# Reading an antibody interface with a Roadblock/LAMTOR2 domain

The target, a Roadblock/LAMTOR2 domain-containing protein from Pseudomonadota: MATLNEICKGILGDVEGAVGCAVVDLNSGLMLASAHSVPYFSQTYIDAVAAASVEMFRGKNIVAVEKLLASQRGVPVSKSIQEMQMTTAGTFHFMSVIPEKPDALVVLITSRKANLGMGWSALRRALGEIAPLCP

The starting antibody Fv: VH: QVQLVQSGSEVKKPGASVTVSCKASGYTFTDYLVHWVRQAPGQGLEWIGWILPQNGGTNYGQKFEDRVSMTRETSISTAYMELRSLRSDDTAVYYCLTQSLSTSRYLDYWGQGTLVTVSS VL: DIQMTQSPSTLSASVGDRVTITCRASQTVYSWVAWYQQKPGKAPNILIYKASNLYNGVPARFSGGGSGTEFTLTISGLQPDDFATYYCQQNYSRGWTFGQGTKVEIK

The site spans the target's N-terminus, residues N27 to L32, the charged loop from P99 to D103, and the tail from A131 to P135. Antibody residues are labelled heavy or light and numbered sequentially along each chain. Every structure and outcome here is computed, not measured. Each mutant is built on the working design, the best so far, and compared with it.

## The heavy loops and their light-chain neighbours

Q: In which direction, if any, does heavy L52R/L101A move predicted binding?

A: Predicted binding deteriorates sharply. Heavy L52 in CDR-H2 rests on target L32, while heavy L101 has no steady contact. The mutant cannot be placed reliably. A charge may suit this hydrophobic spot poorly, though neither mutation is tested alone.

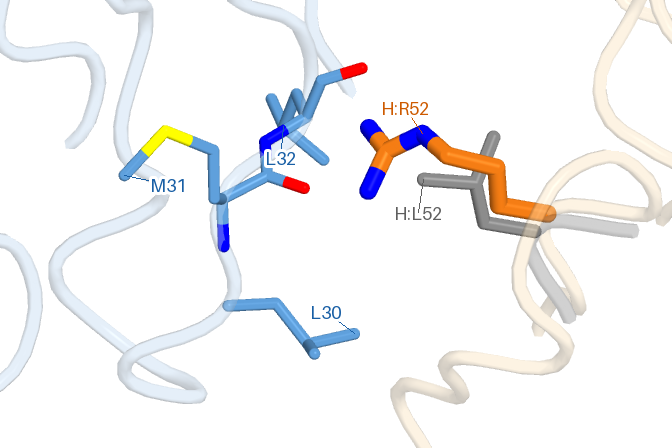
Heavy L52R is overlaid on the earlier pose near target L30, M31 and L32, with the old side chain gray, the new one orange and target residues blue. Only one of the repeated predictions is pictured each time, with dashes for its possible hydrogen bonds; only those that persist from model to model count as bonds in the text.

Q: How is heavy D31K/N55S/G57S with light W32Y predicted to fare?

A: It fares worse, and its modelled position is uncertain. In the working design, heavy D31, N55 and G57 meet target T3, M31 and, faintly, L30. Light W32 hydrogen-bonds to the target E100 backbone and covers K101, A131 and P132, a span that tyrosine's smaller ring may not match.

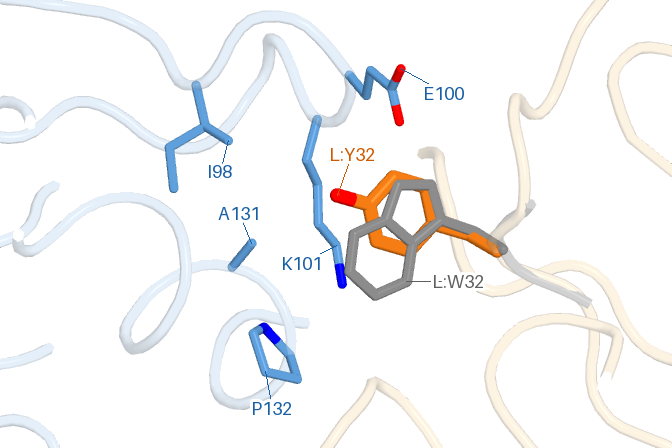
Light W32Y is overlaid on the earlier pose among target E100, K101, A131 and P132.

Q: Is heavy S102D/S104D/Y106E with light Y92R a predicted improvement?

A: No, a large regression, with no dependable placement. The serines only graze the target, but heavy Y106 holds target P132 by packing and a hydrogen bond, and light Y92 lies against target E100 and P102. Replacing both rings with charges probably sacrifices proline packing.

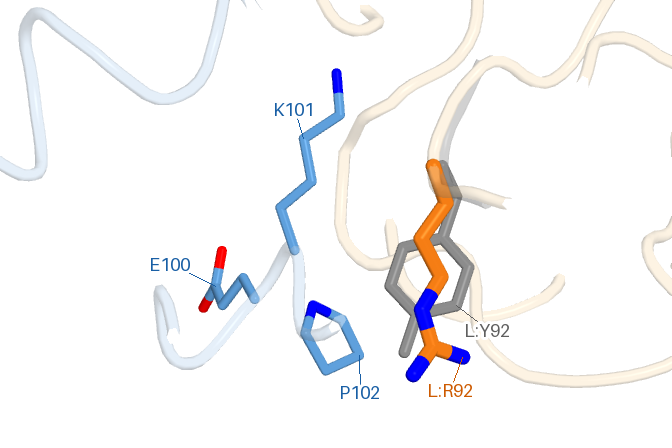
Light Y92R is overlaid on the earlier pose beside target E100, K101 and P102.

Q: Does heavy Y32L/N55Y give better predicted affinity?

A: No, predicted affinity is about equal, so the starting design stays. Heavy Y32L gives up contact with target T3. Heavy N55Y trades a hydrogen bond to the target M31 backbone for packing against M31 and Q43 and a bond to S34. Gains and losses may cancel.

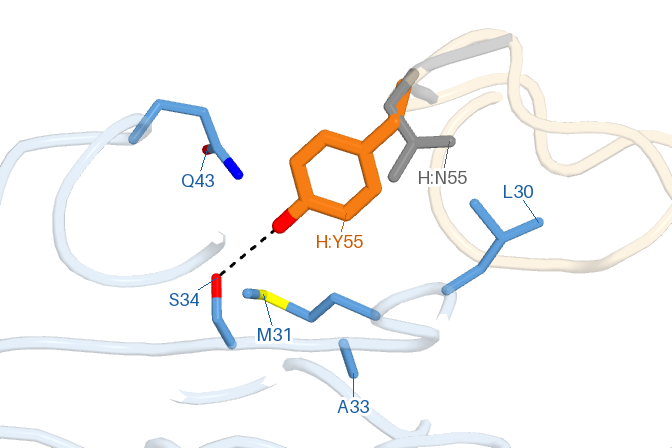
Heavy N55Y is shown with target M31, S34 and Q43.

Q: Which way, if at all, does predicted binding shift for heavy L52F/L101I/Y106R with light S93V?

A: It falls steeply in the model, which finds no convincing arrangement. Heavy L101 has no steady contact to lose, but heavy L52 and Y106 sit against target L32 and P132. Valine also cannot reproduce the side-chain hydrogen bond from light S93 to target D103. Any of these could matter.

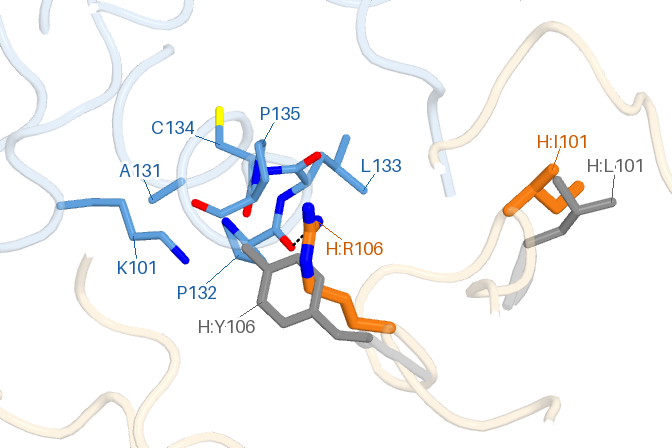
Heavy Y106R/L101I is shown with target K101 and A131 to P135.

Q: How does heavy G57Y/L101V with light Y30K/W32Y compare with the working design?

A: It is predicted to fare far worse, and its contacts cannot be trusted. Light Y30 and W32 both originally engage target E100, and heavy G57Y adds bulk beside target L30. Crowding or loss of the tryptophan is plausible, but the four effects cannot be separated.

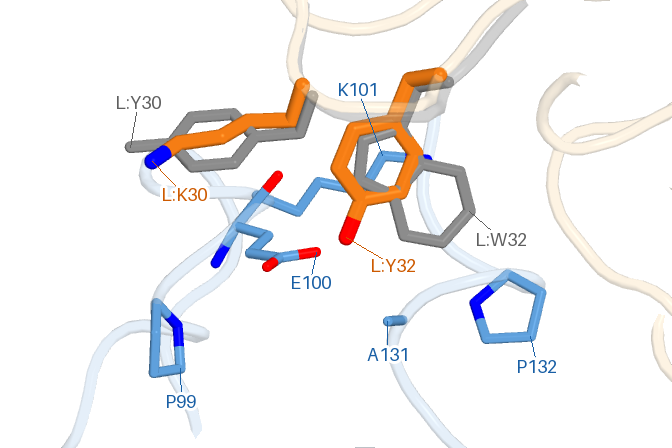
Light W32Y/Y30K is overlaid on the earlier pose near target P99, E100, K101 and P132.

## CDR-H2 and the CDR3 loops

Q: Does heavy T58E represent an improvement in predicted binding?

A: Yes, an improvement, and it joins the working design. The threonine brushes target S28 and L30, and the glutamate only L30. Elsewhere, light S93 gains a hydrogen bond to target K79. Light R94 leaves target N27, bonds through its backbone to D103 and approaches the like-charged K79. The mutated residue's own contacts do not explain the gain.

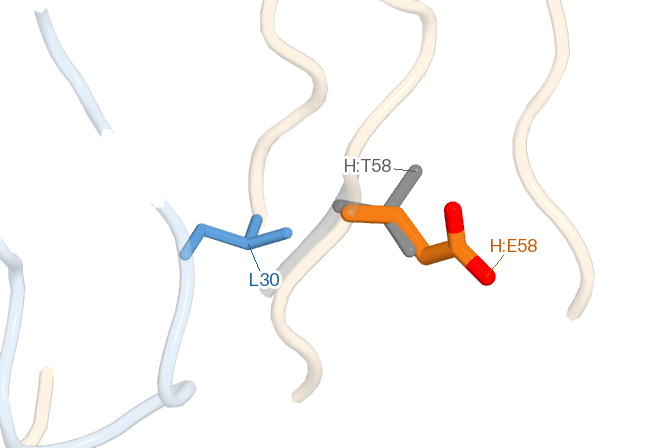
Heavy T58E is shown beside target L30.

Q: Does heavy S100G/R105S with light R94M/G95P offer better computed affinity?

A: Yes, computed affinity is better, and all four are kept. Light M94 packs against target N27 and P135, replacing an arginine that bonded to D103 but sat near K79. Relieving that repulsion may help. Heavy G100 and S105 only skim the target, and light P95 has no steady contact.

Elsewhere, heavy Q99 bonds to the target P132 backbone, and heavy Y32 and light W96 pack against target T3 and P135 respectively. Light S93 loses its hydrogen bonds, and heavy S104 its packing against target M1.

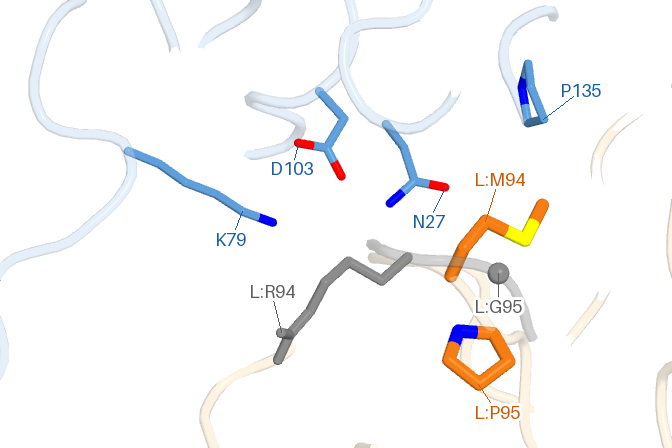
Light R94M/G95P is shown with target N27, K79, D103 and P135.

## The target's charged loop and leucine patch

Q: What is the direction of any predicted binding change for light Y30R/W32Y?

A: Strongly downward, with no reliable model of the complex. Light Y30 had rested on target E100, while light W32 bridged that loop and the tail. Every mutant carrying light W32Y has lost ground, which suggests the larger ring matters, although it never changes alone.

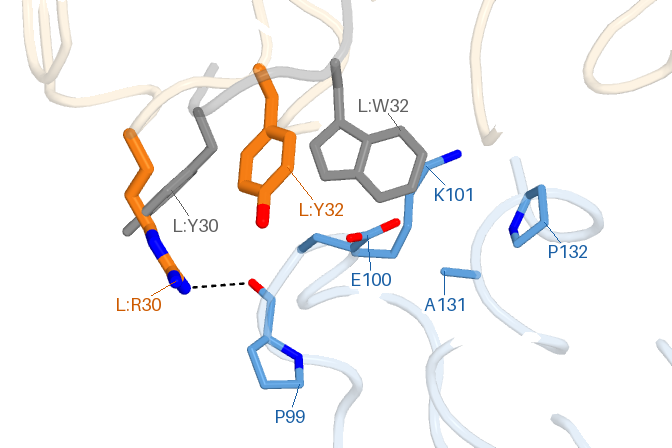
Light W32Y/Y30R is shown with target P99, E100, K101, A131 and P132.

Q: How is heavy G57A expected to fare against the target?

A: It fares far worse and cannot be positioned with confidence. The glycine makes only glancing contact with target L30, yet one added methyl group is costly. Tight space or a backbone shape that favors glycine would explain this, and would fit the earlier serine and tyrosine mutants.

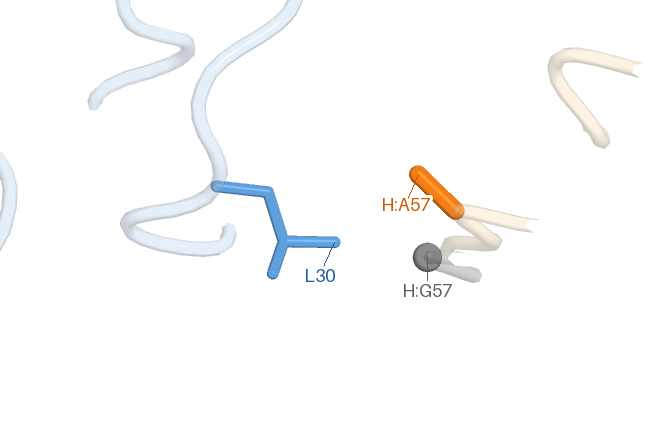
Heavy G57A is shown next to target L30.

Q: Does heavy L101V with light N91S improve modelled binding?

A: Yes, and both mutations carry forward. Light S91 keeps the backbone hydrogen bond that asparagine made to target K101. Heavy L101V loses a faint touch on target M1, and heavy Y32 comes off target T3. These contacts leave the gain unexplained.

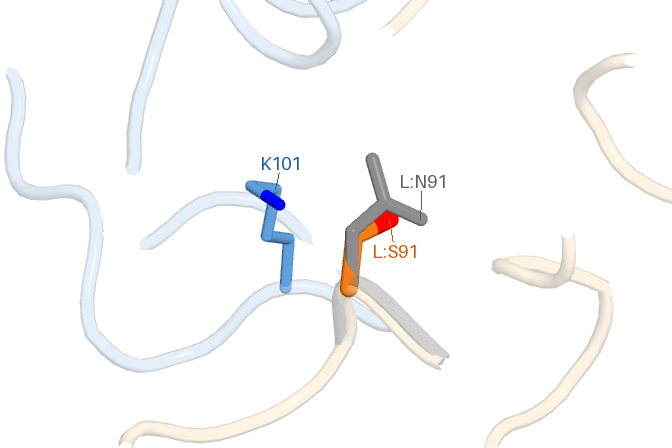
Light N91S is shown with target K101.

Q: Does heavy L52I/N59R have better predicted affinity than the working design?

A: No, predicted affinity is much poorer. Heavy I52 keeps target L32 and adds L30, and heavy R59 meets target S28 as asparagine did. However, heavy Q54 loses its hydrogen bond to the target L32 backbone. Altered branching or the long, charged arginine may disturb CDR-H2 despite the added packing.

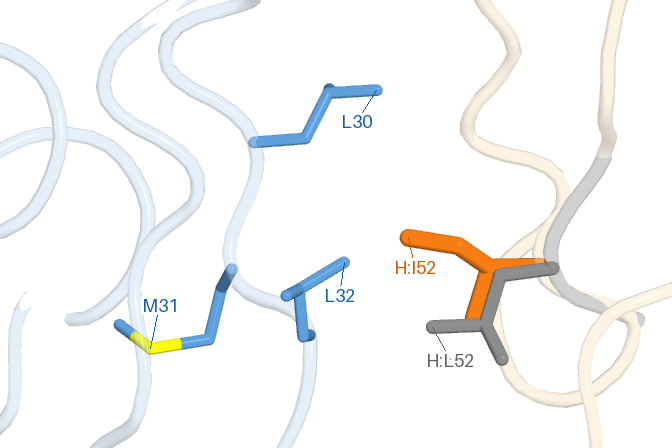
Heavy L52I is shown against target L30, M31 and L32.

Q: How, if at all, does predicted binding change with heavy L52Y/T103I and light Y30S/Y92P?

A: Predicted binding deteriorates greatly, leaving no trustworthy placement. Heavy T103 merely grazes target M1. Likelier causes are the extra bulk against target L32 and the loss of light-chain rings that cover target E100 and P102.

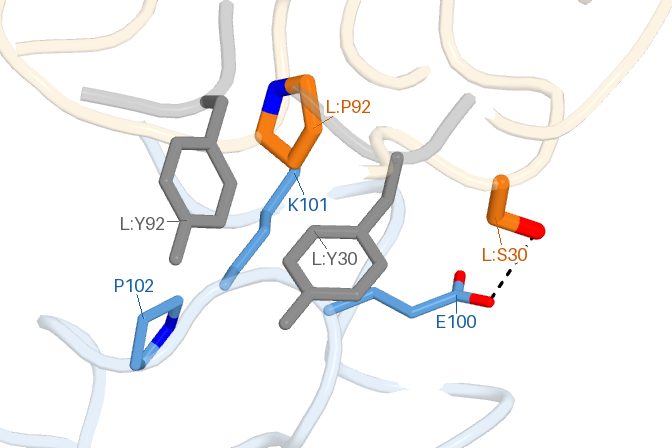
Light Y92P/Y30S is shown with target E100, K101 and P102.

Q: How does heavy D108L with light Y30K/V33L/S93R fare in the model?

A: It fares better and becomes the working design. Light K30 keeps tyrosine's packing against target E100, adding a salt bridge to it and a hydrogen bond to the P99 backbone. Light R93, where serine only brushed target K79, packs against P102 and forms a salt bridge with D103, despite nearby R58 and K79. Light W32 engages target E100 further, while light W96 leaves target P135.

Heavy 108 and light 33 have no steady contact before or after. Charge pairing probably helps, but no mutation is isolated, and light Y30K also appeared in an earlier losing mutant.

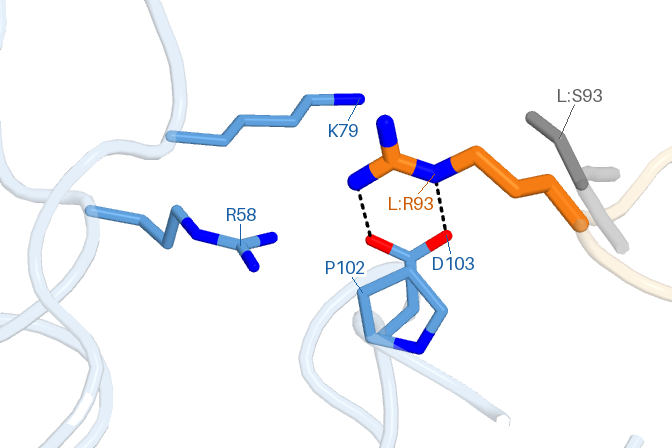
Light S93R is shown among target R58, K79, P102 and D103.

## The heavy chain at the target's tail

Q: Is heavy D31G/L33Y/E58L/G100V an improvement in predicted binding?

A: No, a large regression, and the mutant's position is unresolved. Heavy D31 and L33 had packed against target T3 and P135, while heavy E58 and G100 lightly touched target L30 and L133. Larger residues at heavy 33 and 100 may crowd the tail.

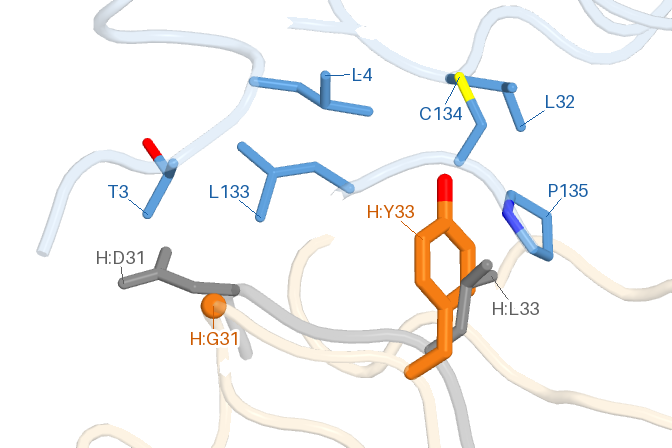
Heavy L33Y/D31G is shown with target T3, L32, L133 and P135.

Q: Does heavy W50M/L52M/Q99M/Y106Q give better expected affinity?

A: No, expected affinity is far poorer. Heavy W50M keeps target P135 but loses L30, and heavy L52M loosens contact with target L32. Heavy Q99M forfeits hydrogen bonds to the target P132 and C134 backbone, and heavy Y106Q comes off P132. Heavy N59 gains a bond to target D25, while heavy Q54 loses its bond to target L32. The combined losses probably outweigh that gain.

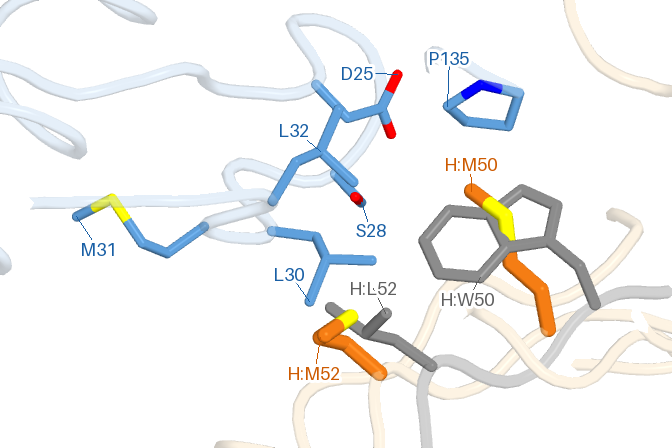
Heavy W50M/L52M is shown with target D25, L30, L32 and P135.

## The whole interface

The best design overall is: VH: QVQLVQSGSEVKKPGASVTVSCKASGYTFTDYLVHWVRQAPGQGLEWIGWILPQNGGENYGQKFEDRVSMTRETSISTAYMELRSLRSDDTAVYYCLTQGVSTSSYLLYWGQGTLVTVSS VL: DIQMTQSPSTLSASVGDRVTITCRASQTVKSWLAWYQQKPGKAPNILIYKASNLYNGVPARFSGGGSGTEFTLTISGLQPDDFATYYCQQSYRMPWTFGQGTKVEIK

It carries heavy T58E/S100G/L101V/R105S/D108L and light Y30K/V33L/N91S/S93R/R94M/G95P. It is predicted to bind far better than the start, with a confidently modelled interface.

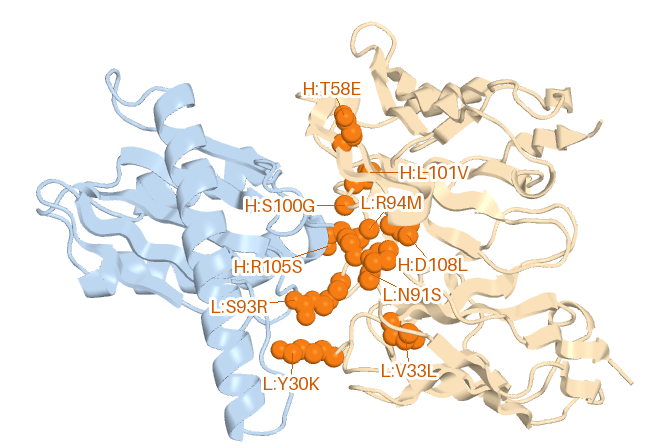
The final complex shows the target in pale blue, the binder in pale orange and side chains that differ from the start as orange spheres.

The predictions favor hydrophobic and aromatic cover for the target's leucines and prolines: heavy W50 and L52 on L30 and L32, heavy L33 and light M94 on P135, heavy Y106 and light W32 on P132, and light Y92 on P102. Around these, heavy Q54 and Q99 offer amides to the target backbone, and positive light K30 and R93 pair with target E100 and D103. Most of these preferences are inferred from combined mutations.

Single mutations support glutamate over threonine at heavy 58 and glycine at heavy 57, where even alanine is costly. With less certainty, the predictions also argue against replacing heavy L52, shrinking light W32, or removing the rings of heavy Y106 and light Y92.